# Shaping a minibinder for phosphoheptose isomerase

A histidine on a helix marks this site on phosphoheptose isomerase from a Phycisphaerae bacterium. Around it lie hydrophobic side chains and glutamates, and an acidic loop extends the surface. The binder is a helical protein of 77 residues.

Target sequence: MYTTGIDMKSHIESRINQANEVVQGLQSHADDITEISLAIIHCFEQGGTLFVAGNGGSAAQANHLCEELTGRYRETRPALPAHCLCSDAVAMTCIANDFGWEQVFRRQLEAFATYIIDEHEEQSCNDLLLVLTTSGNSENINEALDFANDLGMMTLGLLGRDGGESKSKCTLNVTLDANDSAAIQDGHHVIIHAICEAIEQWVLESIEND

Starting binder: MTYAEARRALREEGNRRGLYALAVFIGALAPSVDGISIEDYERIAAMTVDERVELYRRNRERILAFFAERRRRARRR

Here is the predicted structure of the unmutated complex.
């Protein structure tokens, strides 16, 4: 059955234009992306680990960011400790089955994150949690954010729409004001590469000046 | 404001842009004084992001030494 006046090419062009609109809007977030990048740099310089989480397409992006840091982005440079909470399907199915889907990231943070109790009896953590969520209302993301905050772990968010519940749980965030998950994820992927650009430049400059 | 008060303020205000940089810089630049004033927070927060990045770069060793000393005095879970 064919729809009148609409063809496959027209749908494709519309989708590409939607991505262009979101990406053009990213310049207004450059300051926040820079702050997020500095936070991640500080985490690595303290010997901390960047933990990254997301669902579905955002899980793929969490893994992509981690591989750009642990592996390679452009130049050969020291490996950086990024860990994707979405990559161990066995752990995720076990946790979901035994503790609930909302626990699949939180419980992994409990196992892997390192925190201290300082001389003032305050919990603090050099590790960092970055989440990607197009809605800001995924229970497993918000449970992880709550747990990170309880540990004194700084939280970063790449969010969409109005940022949902996640927005107030992030120390720093970029919230893309769009209502289409695919378009939000297009923007998030550009931000991922911008973060990689800033971090790699910092690392290479640090080596040169040493 | 003391170091503990500054960290609590960061957590309570959570998502205010610039508070992370404020806590890092103020804690590292004035770690032993009685307090971190609101004026200090506001001054650093009023900087451009490039100015805050450069402030971090210029003070990198002091900032990292401050947090390393805090971890040395602390205990793990």
């Amino acid at each position: 059955m064919y729809t009148t006046g609409i063809d496959m090419k027209s749908h494709i062009e519309s989708r590409i234009n939607q991505a262009n609109e979101v990406v053009q809007g990213l310049q207004s977030h450059a300051d926040d992306i820079t702050e997020i990048s500095l936070a991640i740099i500080h985490c690595f310089e303290q010997g901390g680990t960047l933990f990254v989480a997301g669902n579905g397409g955002s899980a793929a992006q969490a893994n992509h960011l981690c591989e750009e840091l642990t592996g390679r982005y452009r130049e050969t440079r020291p490996a950086l400790p990024a860990h994707c909470l979405c990559s161990d399907a066995v752990a995720m199915t076990c946790i979901a089955n035994d503790f609930g889907w909302e626990q699949v990231f939180r419980r992994q943070l409990e196992a892997f994150a390192t925190y201290i109790i300082d001389e003032h009896e305050e919990q603090s953590c050099n590790d960092l949690l970055l989440v990607l969520t197009t809605s800001g209302n995924s229970e497993n993301i918000n449970e992880a954010l709550d747990f990170a905050n309880d540990l004194g772990m700084m939280t970063l968010g790449l969010l969409g729409r109005d940022g949902g519940e996640s927005k107030s749980k992030c120390t720093l965030n970029v919230t893309l004001d769009a209502n289409d998950s695919a378009a939000i994820q297009d923007g998030h992927h550009v931000i991922i590469h911008a973060i990689c650009e800033a971090i790699e430049q910092w690392v290479l400059e640090s080596i040169e000046n040493d | 404001m003391t170091y503990a008060e500054a960290r609590r303020a960061l957590r309570e205000e959570g998502n205010r842009r610039g508070l992370y940089a404020l806590a890092v810089f103020i804690g590292a630049l004035a770690p032993s004084v009685d307090g971190i004033s609101i004026e200090d927070y506001e001054r650093i927060a009023a900087m451009t992001v490039d100015e805050r990045v450069e402030l971090y770069r210029r003070n990198r060793e002091r900032i990292l030494a401050f947090f390393a000393e805090r971890r040395r005095r602390a205990r793990r879970r």

All structures and outcomes here are computed predictions, untested in the laboratory. Each variant is made from the baseline, the best design so far, and compared with it.

## Helix 4 and the edges of the site

Binder Tyr3 rests against target His120, Val53 grazes target Thr34, Leu38 and Trp202, and Arg75 pairs backbones with target Ile117 and salt-bridges Glu121. After changing tyrosine 3 to tryptophan, valine 53 to leucine and arginine 75 to alanine, how well does the binder bind?

Prediction: Probably far less well than before. No reliable bound arrangement emerges. Losing the salt bridge or crowding the interface could be responsible, but the changes cannot be separated.

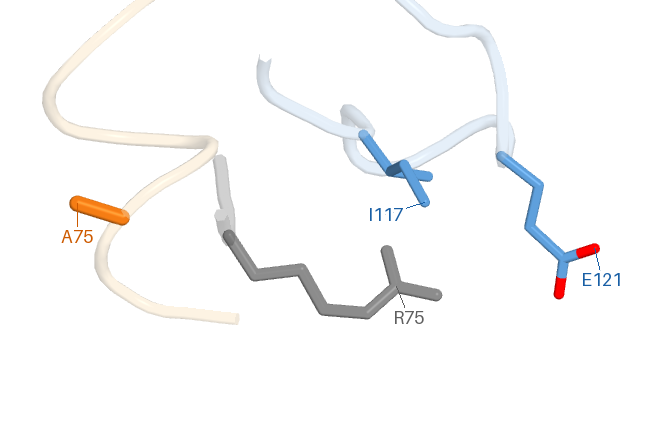
Arginine 75 to alanine beside target Ile117 and Glu121, with the old side chain gray, the new one orange and target residues blue. Each close-up shows one of several predicted models, with close polar atoms joined by dashes; the text counts only contacts that most of the models share.

Arg60, on binder helix 4, lies against target Glu45 and forms a salt bridge with it. Does changing arginine 60 to tyrosine enhance affinity over the baseline?

Prediction: No, expected affinity is greatly diminished, and the binder's placement becomes uncertain. Tyrosine offers bulk without positive charge, which suggests that the salt bridge matters.

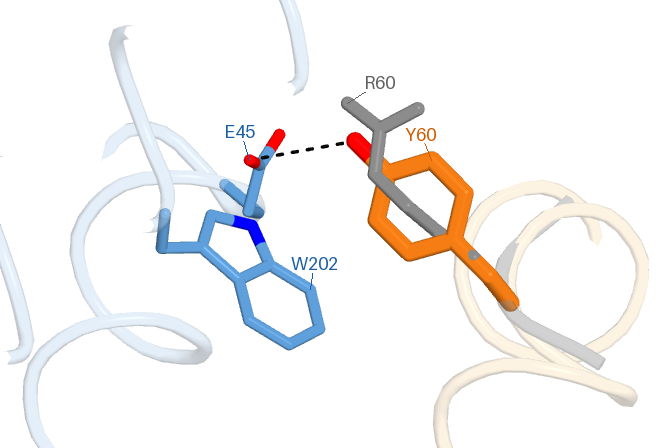
Arginine 60 to tyrosine near target Glu45 and Trp202.

Gly14, in a binder loop, brushes target Thr171, while Arg60 and Arg75 pair with target Glu45 and Glu121. What is the impact of changing glycine 14 to serine, arginine 60 to histidine and arginine 75 to lysine?

Prediction: Negative, most likely. The complex cannot be modelled with confidence. Histidine is shorter than arginine and mostly neutral, so it may serve Glu45 poorly, though the other changes could contribute.

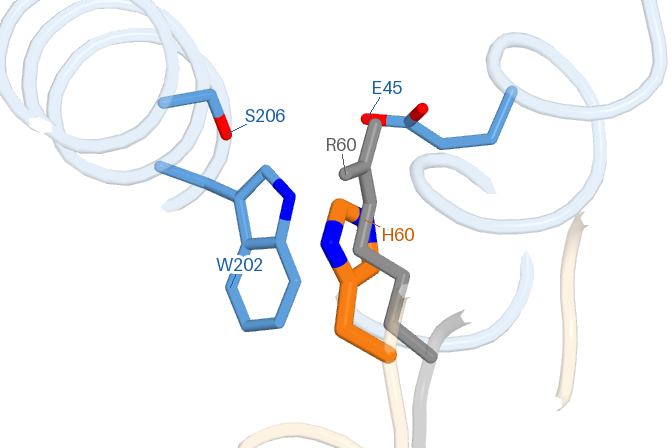
Arginine 60 to histidine near target Glu45, Trp202 and Ser206.

Ser37 sits in a binder loop without lasting contact with the target. Does changing serine 37 to proline hurt or help binding?

Prediction: Probably neither, and the change is not kept. Proline also stays off the target. A salt bridge appears between binder Arg8 and target Glu122, without evident benefit.

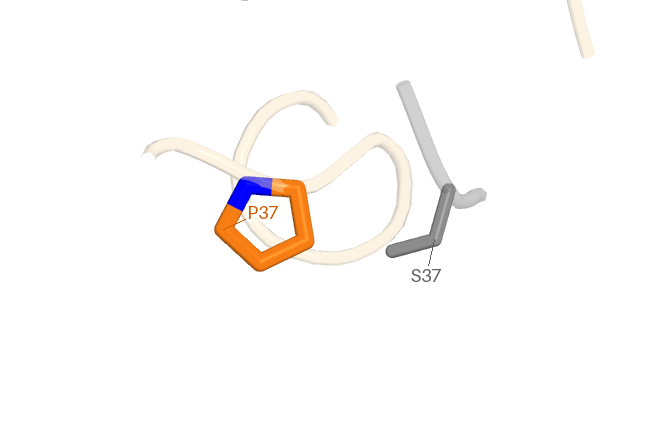
Serine 37 to proline, with the old binder overlaid on the new pose and no target residue close enough to draw.

Binder Arg7 skims target Gln123, Ser124 and Gly152, and Arg52 salt-bridges target Glu35. Binder Tyr56 nestles against target Leu38, His42 and Trp202, hydrogen-bonding to the histidine. Would changing arginine 7 to leucine, arginine 52 to proline and tyrosine 56 to phenylalanine raise or lower binding?

Prediction: Lower it sharply, most likely. No dependable complex is found. Proline removes a charge pair and may distort helix 4, making it a plausible but unproven cause.

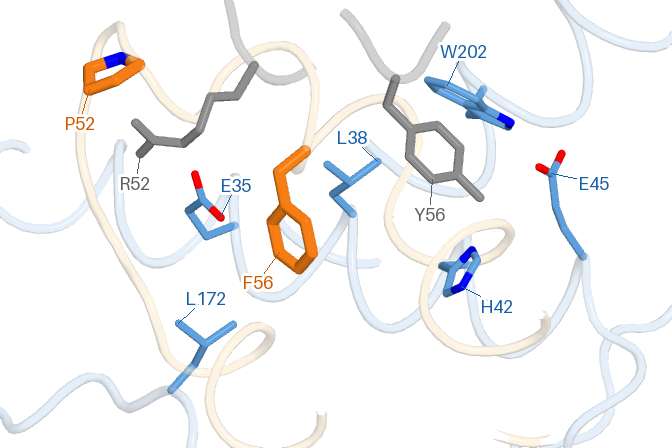
Tyrosine 56 to phenylalanine and arginine 52 to proline, overlaid on the earlier pose near target Glu35, Leu38, His42 and Trp202.

## Helices 2 and 3, and the contact at Glu45

On binder helix 2, Gly18 just reaches target Leu172. Ala23 on that helix and Ile38 on helix 3 have no consistent target partner. How does changing glycine 18 to isoleucine, alanine 23 to phenylalanine and isoleucine 38 to leucine affect recognition?

Prediction: Modelled recognition improves greatly, and all three changes enter the baseline. Phe23 settles against target Gly152, Met154 and Thr171, while Ile18 and Leu38 make no stable target contact. Binder Tyr20 shifts from target Met154 toward Glu35. Covering the Met154 patch with a larger hydrophobic side chain is a likely contribution, although no change is tested alone.

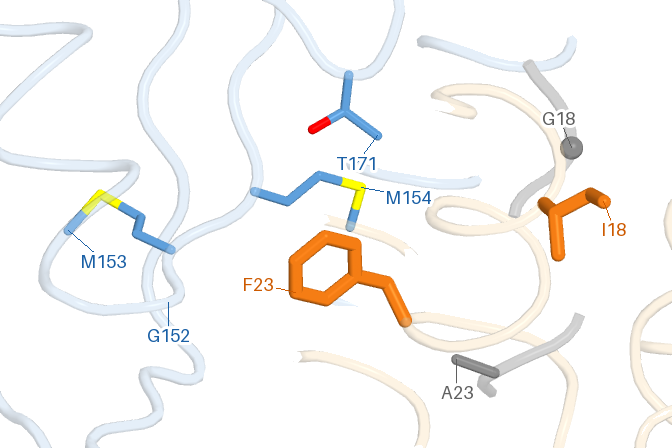
Alanine 23 to phenylalanine and glycine 18 to isoleucine, with target Gly152, Met153, Met154 and Thr171 and the old binder overlaid on the new pose.

In this baseline, binder Arg60 still pairs with target Glu45. After changing arginine 60 to asparagine, how well does the binder bind?

Prediction: Probably much less well, with no trustworthy placement on the target. A small polar residue fares as poorly as the aromatic tyrosine, pointing to a need for arginine's charge and reach.

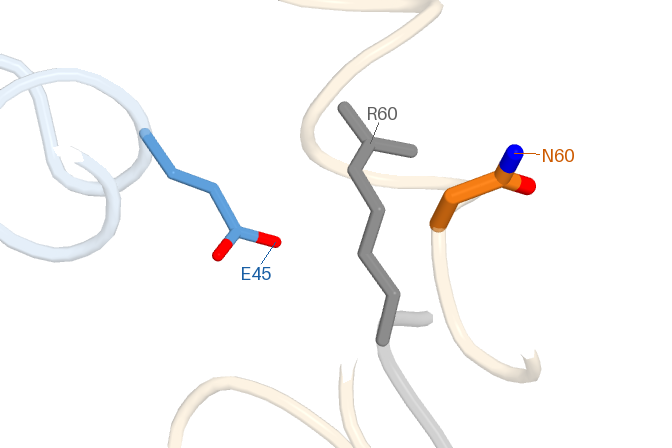
Arginine 60 to asparagine beside target Glu45.

Tyr41, on binder helix 3, has no regular contact with the target. Does changing tyrosine 41 to leucine enhance affinity?

Prediction: Yes, predicted affinity is enhanced, and Leu41 joins the baseline. Leucine does not engage the target either, so the contacts leave the gain unexplained. It may suit the binder's own fold better.

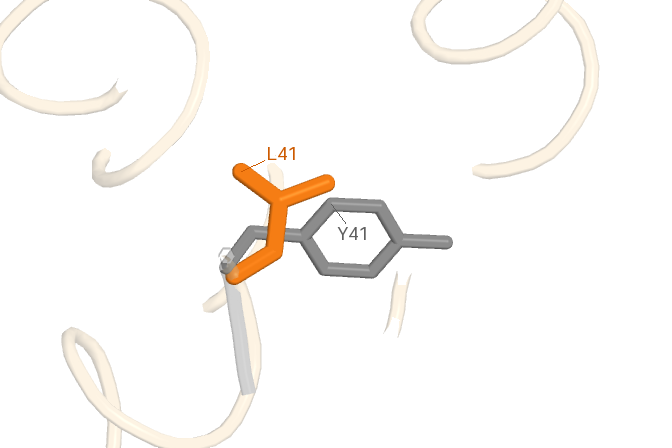
Tyrosine 41 to leucine, with no target residue close enough to draw.

## Along the target's His42 helix

Binder Tyr20 lies against target Glu35 and Leu172, hydrogen-bonding to both the side chain and backbone of the glutamate. What is the impact of changing tyrosine 20 to lysine?

Prediction: Strongly negative, most likely. Lysine still touches both residues and adds a salt bridge to target Asp32, but the hydrogen bonds to Glu35 disappear. Binder Phe23 also loses target Gly152 and Thr171, and binder Arg7 loses its bond to the target's Gln123 backbone. The new charge pair apparently cannot replace a ring that helps seat helix 2.

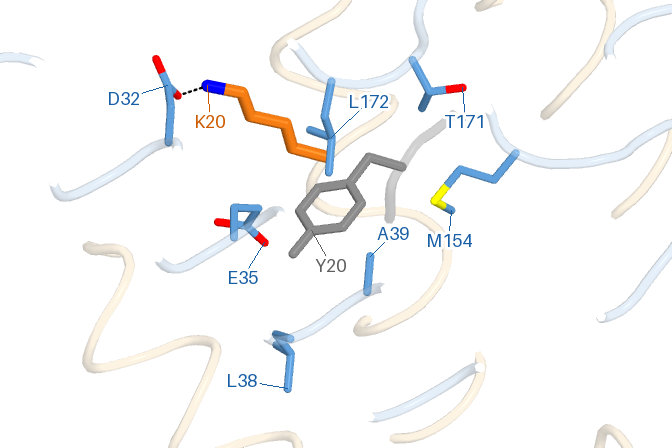
Tyrosine 20 to lysine near target Asp32, Glu35 and Leu172.

Binder Val24 contacts target His42 and Met154, Phe25 leans on target Leu38, and Tyr56 hydrogen-bonds to His42 while touching Leu38 and Trp202. Does changing valine 24 to tyrosine, phenylalanine 25 to leucine and tyrosine 56 to phenylalanine hurt or help?

Prediction: It is expected to hurt badly. Tyr24 only grazes Leu38, Leu25 has no firm contact, and Phe56 keeps the packing without the hydrogen bond. Binder Arg7 and Tyr20 gain some contacts, but Tyr20 loses a bond to target Glu35 and Phe23 slips off target Gly152 and Thr171. Tyrosine may be too large for position 24, though any of the changes could matter.

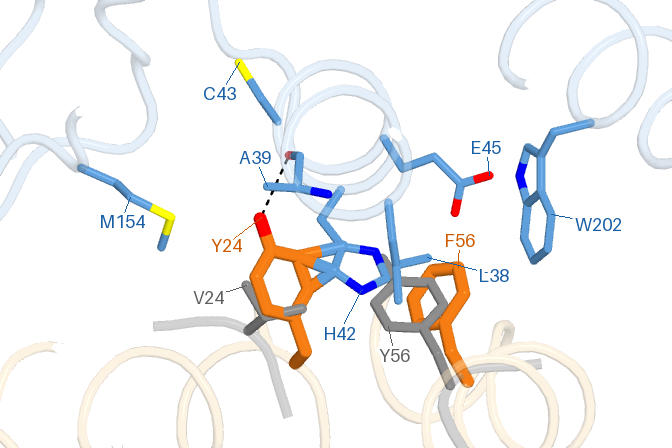
Tyrosine 56 to phenylalanine and valine 24 to tyrosine near target Leu38, His42, Met154 and Trp202.

Binder Val49 sits against target Asp31, Thr34 and Glu35. Binder Arg57 lies on target Trp202 and pairs with Glu205, and the terminal Arg77 touches target Ile117. Would changing valine 49 to asparagine, arginine 57 to alanine and arginine 77 to asparagine raise or lower binding?

Prediction: Lower it greatly, most likely. The binder has no convincing position on the target. Reduced packing along helix 4 may be the cause, but the individual effects are unknown.

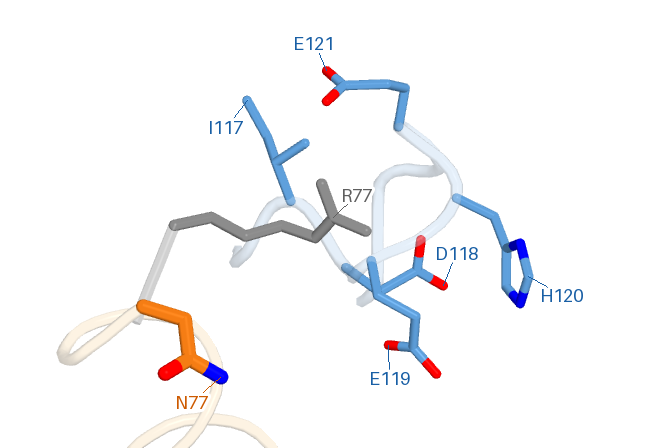
Arginine 77 to asparagine, overlaid on the earlier pose beside target Ile117 through Glu121.

## The acidic loop and the Met154 patch

On binder helix 4, Arg70 salt-bridges target Asp118 and hydrogen-bonds to Ser124. What does changing arginine 70 to phenylalanine do to recognition?

Prediction: Computed recognition looks essentially the same, so Arg70 stays. The ring rests on the same two residues, perhaps making up for the polar bonds with packing. Binder Arg77 gains a hydrogen bond to target Tyr115, while binder Arg7 loses its salt bridge to target Glu122.

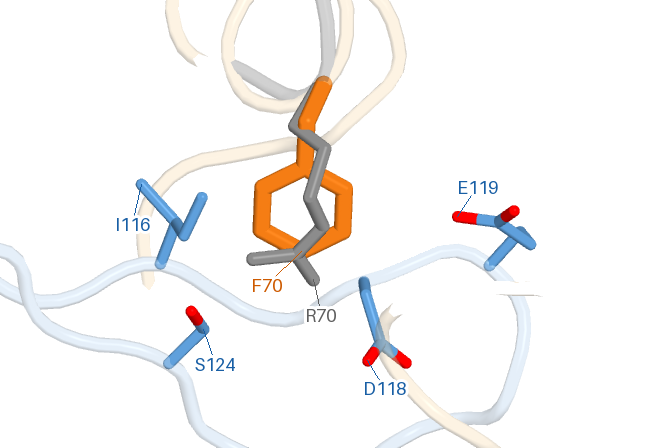
Arginine 70 to phenylalanine near target Asp118 and Ser124.

Binder Phe23 covers target Gly152, Met154 and Thr171, and its backbone hydrogen-bonds to target His42. After changing phenylalanine 23 to isoleucine, how well does the binder bind?

Prediction: Probably about as well as before, and Phe23 is retained. Isoleucine keeps the backbone bond and the Met154 contact. Binder Val24 loses touch with Met154, and contacts around the acidic loop rearrange. A sizeable hydrophobic side chain seems sufficient here, aromatic or not.

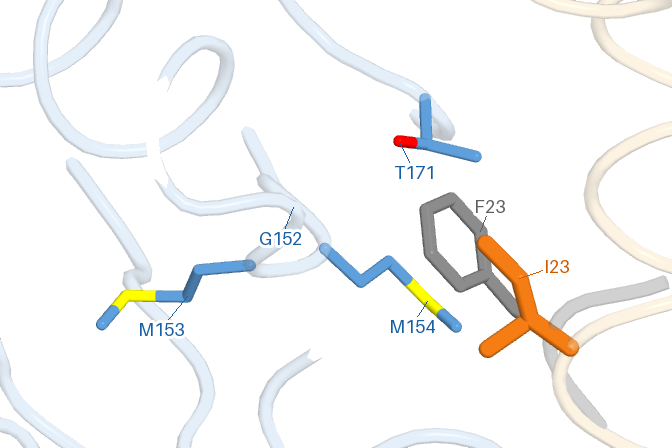
Phenylalanine 23 to isoleucine near target Gly152, Met154 and Thr171.

Binder Tyr20 hydrogen-bonds to target Glu35 and presses against it and Leu172. Does changing tyrosine 20 to phenylalanine enhance affinity?

Prediction: No, modelled affinity is comparable, and the baseline stands. Phenylalanine gives up the hydrogen bonds but spreads its contact to target Ala39, Met154 and Thr171. Taken with the lysine variant, this suggests that the ring matters more than the hydroxyl.

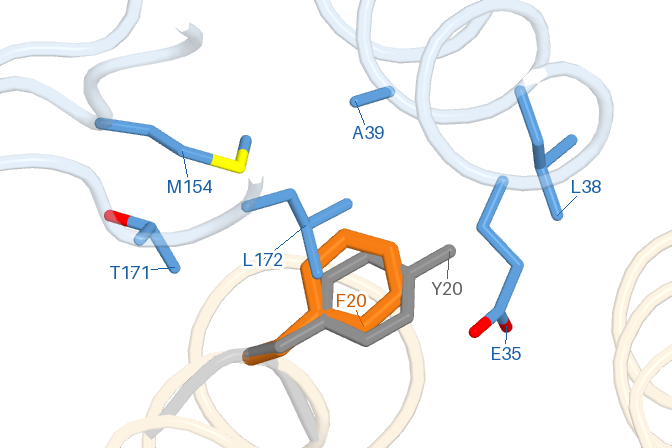
Tyrosine 20 to phenylalanine among target Glu35, Ala39, Met154, Thr171 and Leu172.

Arg16, on binder helix 2, touches target Ser168 and hydrogen-bonds to the backbone of Lys167, Ser168 and Cys170. What is the impact of changing arginine 16 to methionine?

Prediction: Negligible, most likely, and the change is not carried forward. Methionine loses those bonds and lies against target Thr171. Hydrogen bonds that compete with water can bring little net gain, which may explain the even trade.

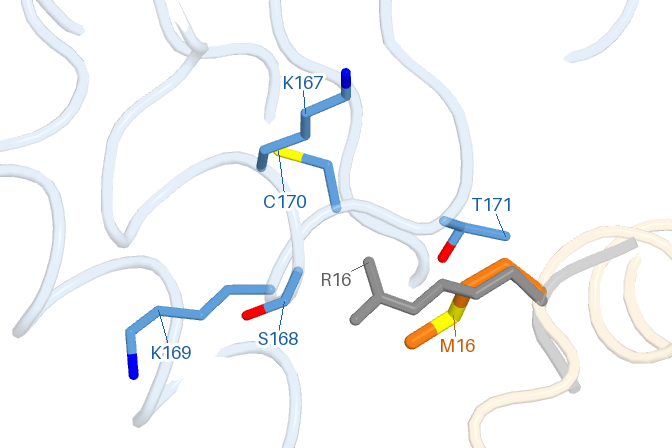
Arginine 16 to methionine beside target Lys167 through Thr171.

## Across the target's glutamates

Binder Glu5 brushes target His120, Tyr20 engages target Glu35 and Leu172, and Arg57 spans target Trp202 and Glu205. Does changing glutamate 5 to tyrosine, tyrosine 20 to phenylalanine and arginine 57 to lysine hurt or help?

Prediction: Probably neither, leaving the baseline unchanged. Tyr5 finds no lasting partner, and Phe20 again packs more broadly. Lys57 stays on Trp202 without the salt bridge to Glu205, suggesting that this bridge is dispensable, at least in this combination.

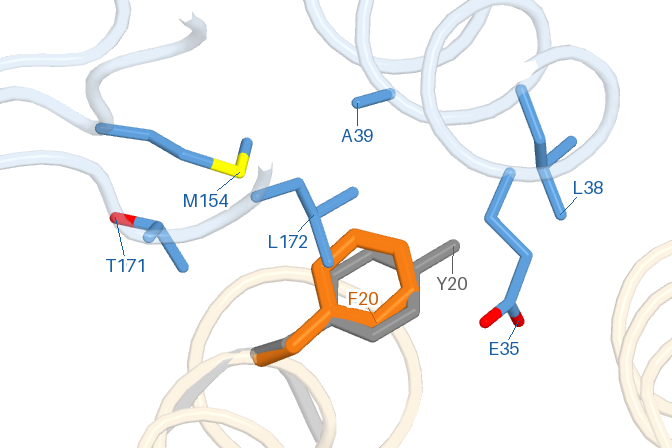
Tyrosine 20 to phenylalanine near target Glu35, Ala39, Met154 and Leu172.

Binder Tyr20 bonds to target Glu35, Arg60 pairs with target Glu45, and Arg77 rests on target Ile117. Would changing tyrosine 20 to lysine, arginine 60 to valine and arginine 77 to glycine raise or lower binding?

Prediction: Lower it a great deal, most likely. No credible bound structure results. This fits the predicted cost of introducing Lys20 or replacing Arg60 alone, while the part played by Gly77 is unknown.

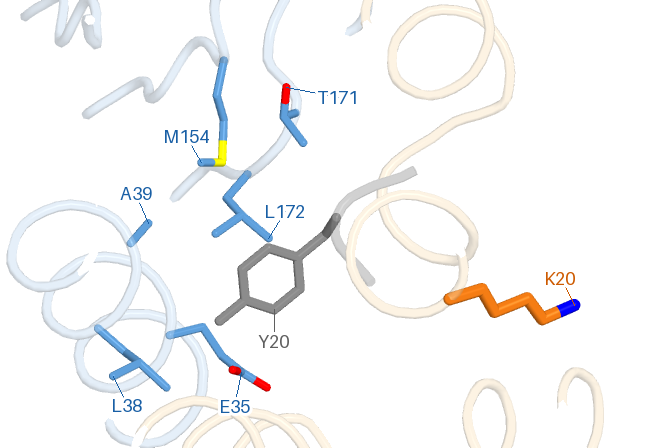
Tyrosine 20 to lysine, overlaid on the earlier pose near target Glu35, Met154 and Leu172.

## The whole interface

The best design carries glycine 18 to isoleucine, alanine 23 to phenylalanine, isoleucine 38 to leucine and tyrosine 41 to leucine. It is predicted to bind far better than the starting binder, with a confidently modelled interface.

Final binder: MTYAEARRALREEGNRRILYALFVFIGALAPSVDGISLEDLERIAAMTVDERVELYRRNRERILAFFAERRRRARRR

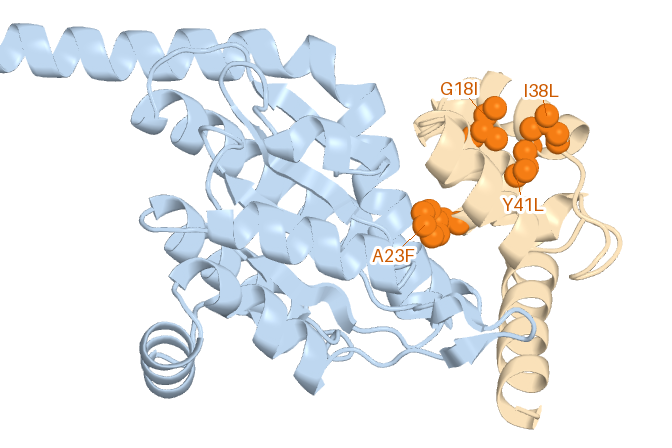
The final complex, with the target pale blue, the binder pale orange and side chains that differ from the start as orange spheres.

What does this target want from a binder? The predictions favor hydrophobic packing from helices 2 and 4, together with an arginine at binder position 60 to meet target Glu45. On helix 2, they favor an aromatic ring at position 20 and a substantial hydrophobic residue, phenylalanine or isoleucine, at 23 against target Met154. Away from the interface, leucine is preferred to tyrosine at 41.

Binder Val24, Phe25, Val49, Arg52 and Tyr56 line the target's His42 helix and appear worth keeping, as does a long side chain at 57 against target Trp202, although that evidence comes from combined changes. Binder positions 16 and 70 can trade polar bonds for packing.

The predictions argue against replacing Arg60 or putting lysine at 20, even with acidic target residues nearby. More tentatively, they discourage proline within helix 4 and a bulky ring at 24.